Interviewer: The target is a DUF1573 domain-containing protein from Flavobacteriia, with this sequence: MKKLIRTLLVGCLLVSFSCKKKDENAISNSEMQNEAKPYVESEVGKTKVEFDRLVHNFGKIEQGEVVETTFHIKNVGDNDLYILDAHGSCGCTVPQVEKDVVKPGDSTPINVKFDSNGKKGDLTKTINIRCNTENAIEQVKIKVSIKAK

The starting minibinder is: DIERLEYQIALIKEIWHIIQDRIQELQELIEEASPEDREYYQNELREAKEADEKAYELELAIRVRLHLARARSNLQRIVEEEENQ

Modelled complex:
């Protein structure tokens, strides 16, 4: 498993990136990782974020409804905020984030859509937002109570 | 340059989604595993988390490069506009 995942990451990037640099096959994974490290540490730095809220409660809905809400993430630190991705659990869709770089003091919306089809009961779903904060992953949650038929 | 970096990011994001789905699957398997299988799934989870950290570092580095490339492109456009005045 580990070799397969590591080989997939390196193989894909080396093929895309180093088709022209096949002599770079002598570059190990550790050398490639070391080349990336200075960019992260020297230029970006970590920042801090604030959300308008950490939990959105849709309340009671009927099974089959599609509900949505928008969280706002604000960069309250001194460095640029890089939003690498946002991912929700099954049934909870996180469309693309509108901006992947947010300047200090600025905010961007994160739209969340939940489809209750095939689900029932009281659910809490987590949205993971991968970004350059100390935590590396910031979380917001939705809550919903789905009426059984 | 910009286009290549955007393509690389798209690939890493797909890999990251696979890793995150595997992490979630392993967490569920660990909760329901027999004592015999639990250690196996815990080792798989540790390896998936290590891959996750590497994917994070790589994507962040590429996004920094993309941000700088876009800033350079914007600067060049401004210079061209001033030359046309």
């Amino acid at each position: 498993m580990k070799k397969l995942i590591r080989t997939l990451l390196v193989g894909c990037l080396l093929v895309s990136f180093s088709c022209k640099k096949k002599d770079e096959n002598a570059i190990s994974n550790s050398e490639m990782q070391n080349e990336a490290k200075p960019y992260v540490e020297s230029e970006v730095g970590k920042t801090k974020v604030e959300f308008d809220r950490l939990v959105h409660n849709f309340g009671k809905i009927e099974q089959g409804e599609v509900v949505e809400t928008t969280f706002h993430i604000k960069n309250v630190g001194d460095n640029d905020l890089y939003i690498l991705d946002a991912h929700g659990s099954c049934g909870c869709t996180v469309p693309q984030v509108e901006k992947d770089v947010v300047k200090p003091g600025d905010s961007t919306p994160i739209n969340v859509k939940f489809d209750s089809n095939g689900k029932k009961g009281d659910l809490t779903k987590t949205i993971n937002i991968r970004c350059n904060t100390e935590n590396a992953i910031e979380q917001v949650k939705i809550k919903v109570s789905i009426k059984a038929k | 340059d910009i286009e290549r970096l955007e393509y690389q990011i798209a690939l890493i994001k797909e890999i990251w989604h696979i890793i995150q789905d595997r992490i979630q699957e392993l967490q569920e398997l660990i909760e329901e595993a027999s004592p015999e299988d639990r250690e196996y799934y815990q080792n798989e989870l540790r390896e998936a988390k290590e891959a996750d950290e590497k994917a994070y570092e790589l994507e962040l580095a590429i996004r920094v490069r993309l941000h700088l490339a876009r800033a350079r492109s914007n600067l060049q456009r401004i210079v061209e506009e001033e030359e046309n005045q």

Designer: All structures and changes in binding here are computed predictions, not laboratory measurements.

Interviewer: What happens with Lys54 to Arg, in the binder's second helix?

Designer: The design ranks about the same, so the starting sequence remains the template, the one we build on. Lys54 only grazes the target's Gln33. Arginine keeps the positive charge and, although the binder shifts, finds no lasting partner.

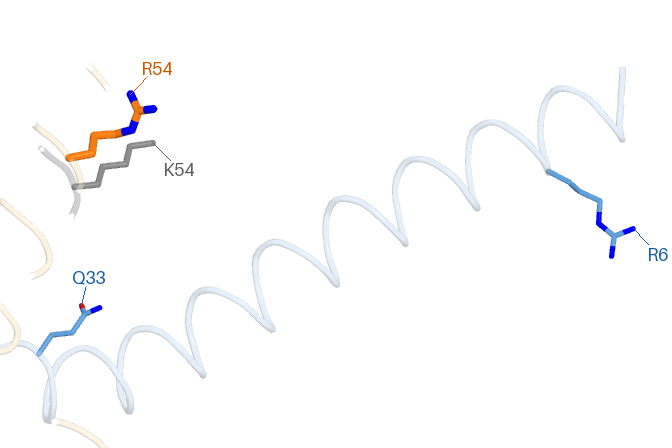
Lys54 to Arg, with the old side chain in gray, the new one in orange, and the target's Arg6 and Gln33 in blue. Throughout, dashed lines are the polar contacts of just the one model drawn; only those that persist from model to model count as bonds in the text.

Interviewer: What about Glu50 to Tyr with Leu60 to His, in the same helix?

Designer: That pair is predicted to be harmful and is dropped. Glu50 has no stable contact, but Leu60 rests against the target's Val44, Tyr82, Leu84 and Asn132. The new design cannot be placed reliably on the target. A polar histidine may suit that largely hydrophobic patch poorly, though the two changes are not separated.

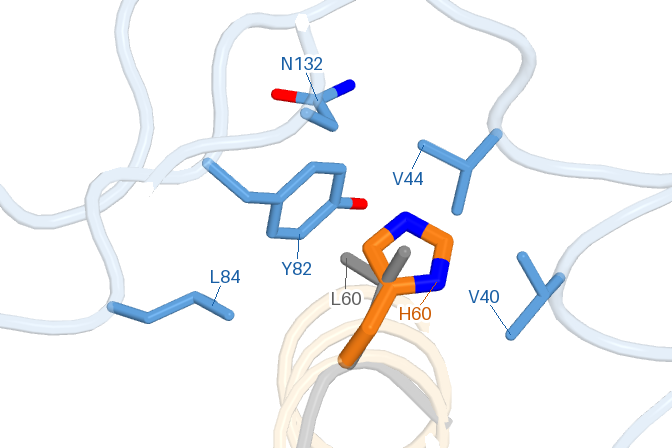
Leu60 to His, overlaid on the earlier pose, with the target's Val40, Val44, Tyr82, Leu84 and Asn132.

Interviewer: And Glu57 to Pro with Leu58 to Ile?

Designer: This design ranks higher and becomes the template. The old second-helix residues just brush the target's Val40 and Leu13, respectively, and neither replacement holds a contact. The binder repositions, however, so that its Trp16 meets the target's Ala86 and its Glu59 forms a salt bridge with the target's Arg130. The benefit may be indirect, and I cannot assign it to either change.

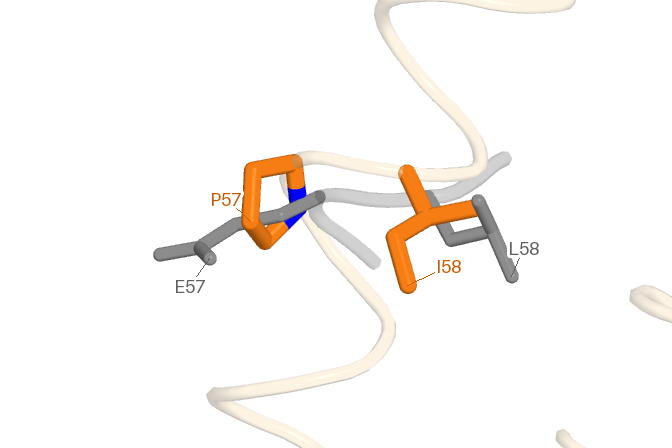
Glu57 to Pro and Leu58 to Ile, with the old binder overlaid on the new pose.

Interviewer: In the first helix, how do His17 to Asp and Gln24 to Asp fare?

Designer: They leave the ranking about level, and the template stays. His17 hydrogen bonds to the target's Asp85 and leans on its His87, whereas Asp17 hardly reaches that histidine. Position 24 trades a faint touch on the target's Ser89 for a hydrogen bond to His87, while the binder's Asp21 loses its own bond there. With new contacts from the binder's Gln20 and Arg63, gains and losses may cancel.

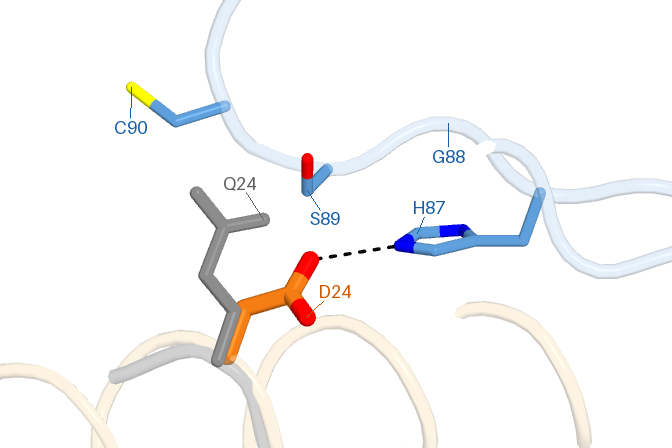
Gln24 to Asp beside the target's His87, Gly88, Ser89 and Cys90.

Interviewer: What comes of Ile12 to Gln with Tyr56 to Pro?

Designer: The design ranks far lower and is discarded. Ile12, in the first helix, has no regular partner, but Tyr56, in the second, lies against the target's Leu84, Arg130, Cys131 and Ala136 and hydrogen bonds to the Cys131 backbone. Afterwards there is no dependable binding arrangement. Proline removes the aromatic ring and can disrupt a helix, a plausible cause, although Gln12 may contribute.

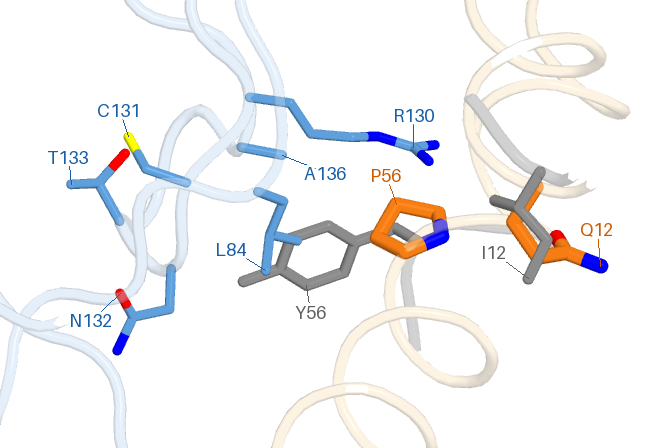
Tyr56 to Pro and Ile12 to Gln on the earlier pose, with target residues including Leu84, Arg130, Cys131 and Ala136.

Interviewer: How about Gln24 to His alone?

Designer: It is predicted to be harmless, with no gain to carry forward. The ring sits against the target's Ser89, which glutamine only skims. The binder shifts and adds packing elsewhere too, so extra contacts do not guarantee a better rank.

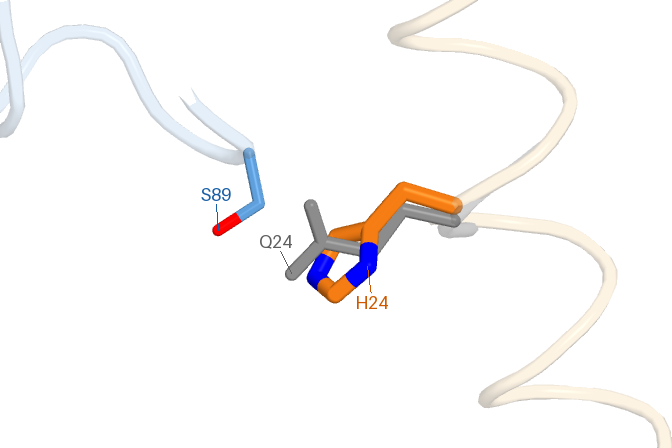
Gln24 to His next to the target's Ser89.

Interviewer: What does Glu59 to Gln do in the second helix?

Designer: It ranks far higher, giving a new template. Glu59 packs against the target's Leu84 and forms a salt bridge with its Arg130. Glutamine keeps the packing and hydrogen bonds to both Arg130 and the Leu84 backbone, while the binder's Arg63 gives up its bond to that backbone. An amide can donate a hydrogen bond where a carboxylate cannot, which may explain the preference. The binder's His17 and Gln20 also gain packing.

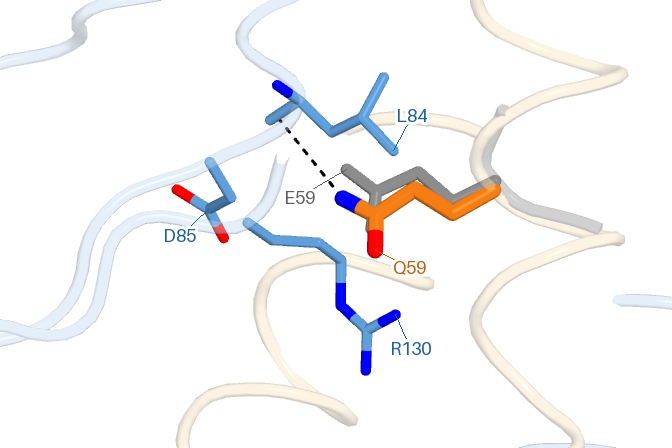
Glu59 to Gln with the target's Leu84, Asp85 and Arg130.

Interviewer: And Asp52 to Tyr, along that helix?

Designer: It is predicted to be very harmful, so Asp52 stays. Tyrosine retains a backbone hydrogen bond with the target's Arg130, lies against it and bonds to the target's Asp85, but the salt bridge to Arg130 is gone. The binder also moves, its Lys13 and Trp16 losing their packing on Asp85, and Trp16 leaving the target's Ala86. Both lost charge and added bulk could be responsible.

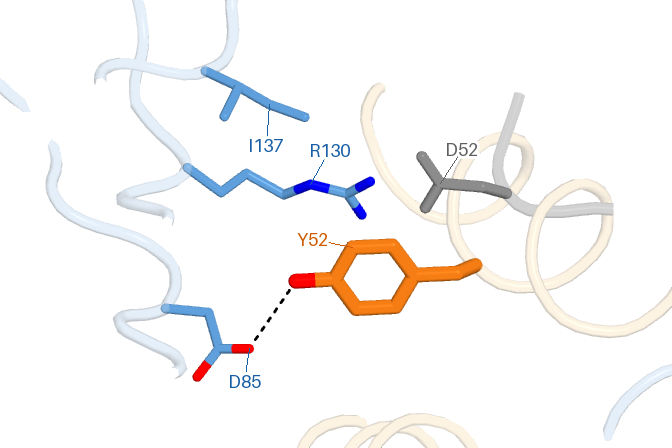
Asp52 to Tyr with the target's Asp85, Arg130 and Ile137.

Interviewer: Where does Ile19 to Tyr with Tyr56 to Trp land?

Designer: Far lower than the template, and neither is kept. Position 19, previously without a firm contact, reaches the target's Val10. Trp56 still meets the target's Arg130 and Ala136, adding Asn132 and a bond to the Cys131 backbone, but it leaves Leu84. The binder's Asp52 also loses its backbone bond with Arg130. Either larger ring might push the binder out of register.

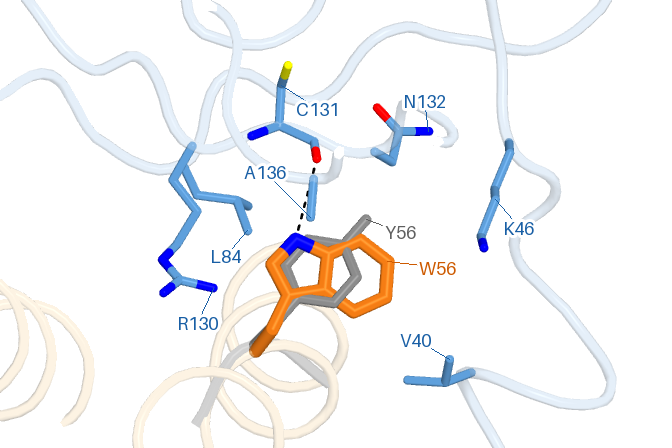
Tyr56 to Trp among target residues including Leu84, Arg130, Cys131, Asn132 and Ala136.

Interviewer: What about Ala55 to Thr, in the second helix?

Designer: That is predicted to be helpful, and it joins the template. Alanine scarcely reaches the target's Arg130, whereas threonine hydrogen bonds to it as the binder adjusts. A small hydroxyl group seems to give the arginine another partner without crowding the binder's Asp52 and Gln59.

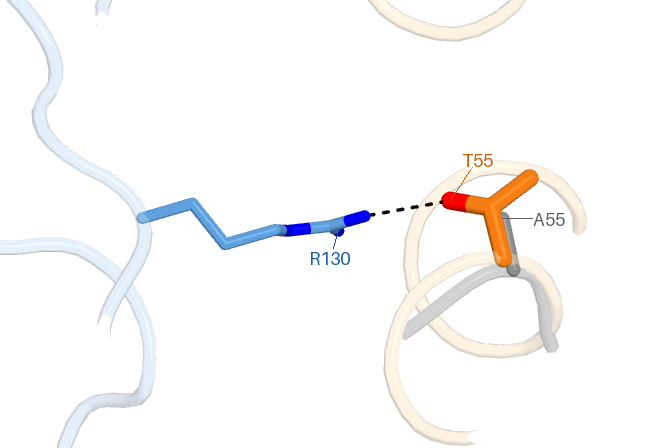
Ala55 to Thr beside the target's Arg130.

Interviewer: How do Glu47 to Gln and Arg63 to Gly compare?

Designer: The ranking is essentially unchanged, so the template stands. Both are in the second helix, and position 47 holds no contact before or after. Arg63 lies against the target's Leu84 and bonds to its Lys99 backbone, while glycine keeps only a trace of the Leu84 contact. That long side chain appears dispensable.

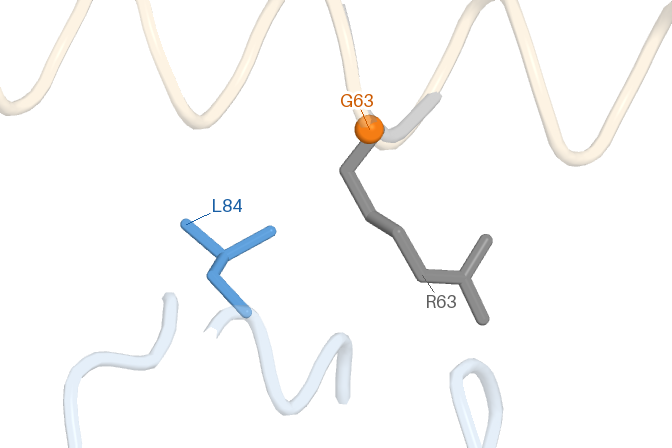
Arg63 to Gly near the target's Leu84.

Interviewer: What does Gln24 to His do on this template?

Designer: Again it ranks about level and is left out. Histidine turns a glancing contact with the target's Ser89 into fuller packing, which apparently adds little.

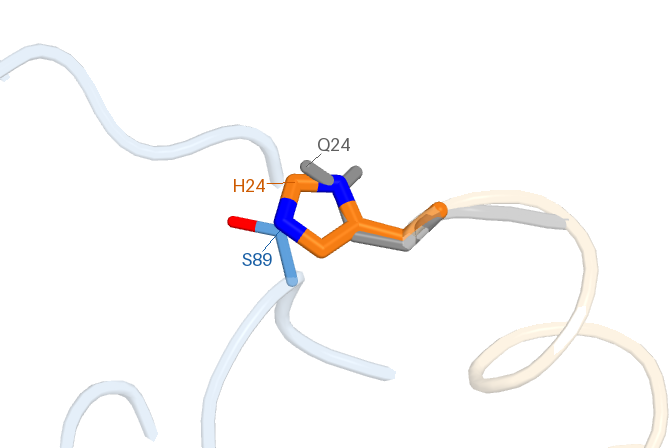
Gln24 to His with the target's Ser89.

Interviewer: And if Arg22 to Glu accompanies Gln24 to His?

Designer: The pair is predicted to be neutral, and the template holds. Arg22, in the first helix, has no consistent partner, while Glu22 meets the target's Lys2 and forms a salt bridge with its Arg6. His24 only grazes the target's Ser89, as glutamine does. The contacts do not explain why the new charge pair brings no gain.

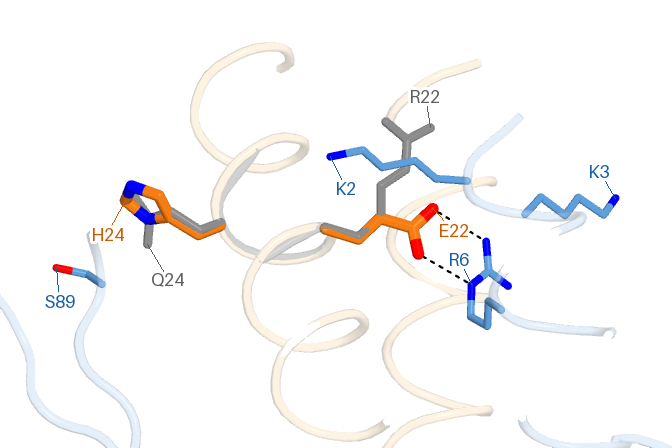
Arg22 to Glu and Gln24 to His with the target's Lys2, Lys3, Arg6 and Ser89.

Interviewer: What about Gln24 to Phe with Arg63 to Gly?

Designer: This design ranks higher, and both changes enter the template. Phenylalanine covers the target's Ser89 and Thr126, going beyond glutamine's light touch on Ser89. Gly63 again gives up the target's Lys99 and most of the Leu84 contact, while the binder shifts and its Arg70 gains a salt bridge with the target's Asp100. Since the earlier pair containing Gly63 is neutral, I suspect the hydrophobic ring helps, but no design tests it alone.

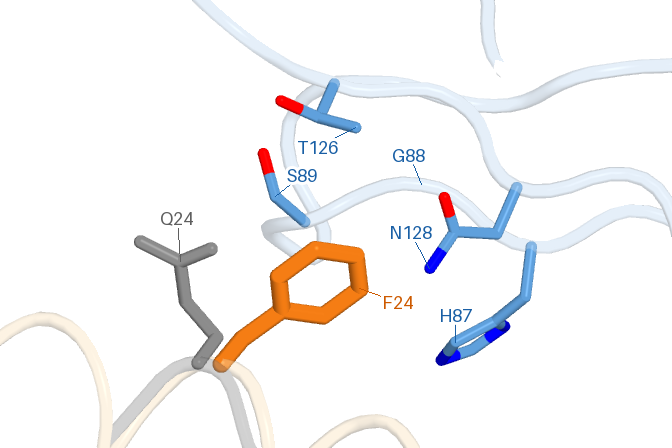
Gln24 to Phe with the target's His87, Gly88, Ser89, Thr126 and Asn128.

Interviewer: How do Glu44 to Gly and Glu47 to Tyr fare in the second helix?

Designer: They are predicted to be harmless but bring no advantage, so neither is adopted. Position 44 has no settled contact either way. In this template Glu47 forms a salt bridge with the target's Lys2, and tyrosine loses it, suggesting that the bridge matters little.

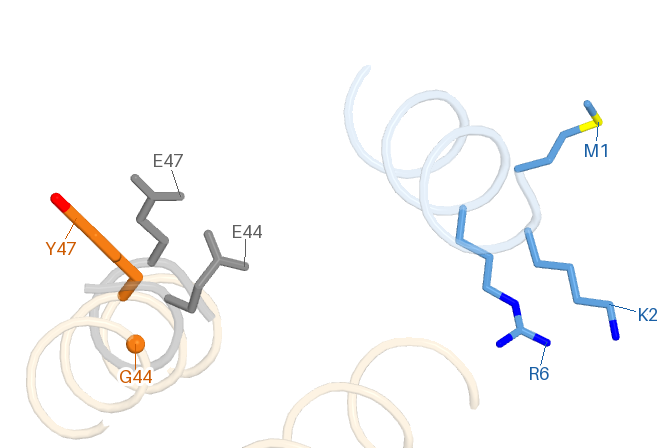
Glu44 to Gly and Glu47 to Tyr with the target's Met1, Lys2 and Arg6.

Interviewer: What happens with Gln20 to His, in the first helix?

Designer: It ranks lower, so glutamine stays. Both residues hydrogen bond to the target's Asn128, but glutamine lies against the target's His87, while histidine contacts its Ile137 instead. The flexible amide may be better at spanning His87 and Asn128.

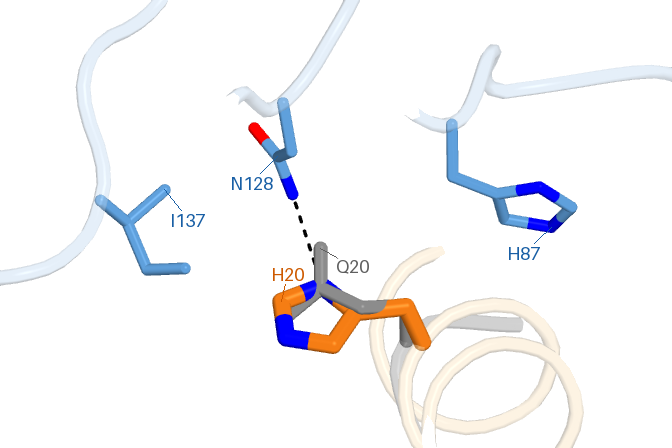
Gln20 to His with the target's His87, Asn128 and Ile137.

Interviewer: And Lys13 to Ile with Asp21 to Thr, in that same helix?

Designer: Together they are predicted to be harmful and are set aside. Position 13 still rests on the target's Asp85, and position 21 still bonds to its His87. The binder's Phe24 gains contact with His87, but its Arg70 loses the bridge to the target's Asp100. That loss, or removing a positive charge near Asp85, could matter, but neither change can be singled out.

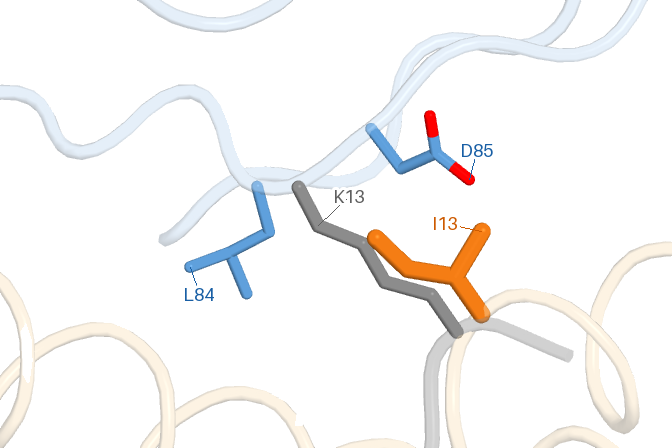
Lys13 to Ile beside the target's Leu84 and Asp85.

Interviewer: Which design is best overall?

Designer: The one carrying Gln24 to Phe, Ala55 to Thr, Glu57 to Pro, Leu58 to Ile, Glu59 to Gln and Arg63 to Gly. It ranks far higher than the start, and its interface is predicted with confidence.

Its sequence is: DIERLEYQIALIKEIWHIIQDRIFELQELIEEASPEDREYYQNELREAKEADEKTYPIQLAIGVRLHLARARSNLQRIVEEEENQ

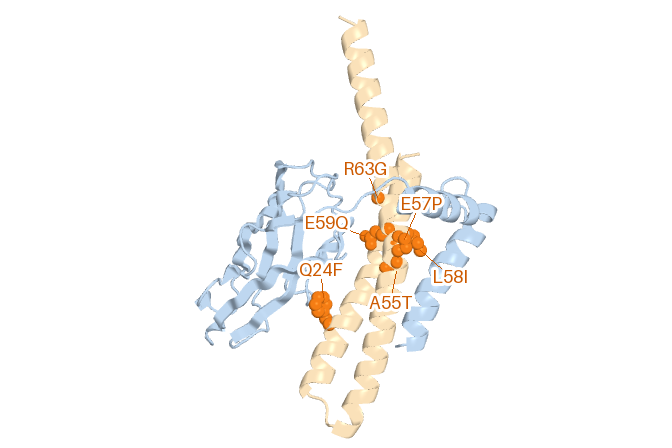
The whole final complex, with the target in pale blue, the binder in pale orange, and side chains that differ from the start as orange spheres.

Interviewer: What does this target want from a binder?

Designer: The predictions favor polar partners around the target's Arg130: a small acidic residue at binder position 52, a hydroxyl at 55 and a neutral amide at 59, the most helpful single change. Beside them, they favor keeping the binder's Tyr56 and Leu60 against the hydrophobic surface around the target's Leu84, though that evidence comes from paired changes.

On the first helix, the modelled interface places Lys13, Trp16, His17, Gln20 and Asp21 along the target's Asp85 to His87 stretch. Glutamine is preferred over histidine at 20, and phenylalanine at 24, paired with Gly63, is favored against the target's Ser89 and Thr126.

The predictions argue against tyrosine at binder position 52, and suggest caution with proline or tryptophan at 56 and histidine at 60. Salt bridges to the target's Lys2 and Arg6 seem to offer little, so the priority is to preserve the fit around its Leu84, Asp85, His87 and Arg130.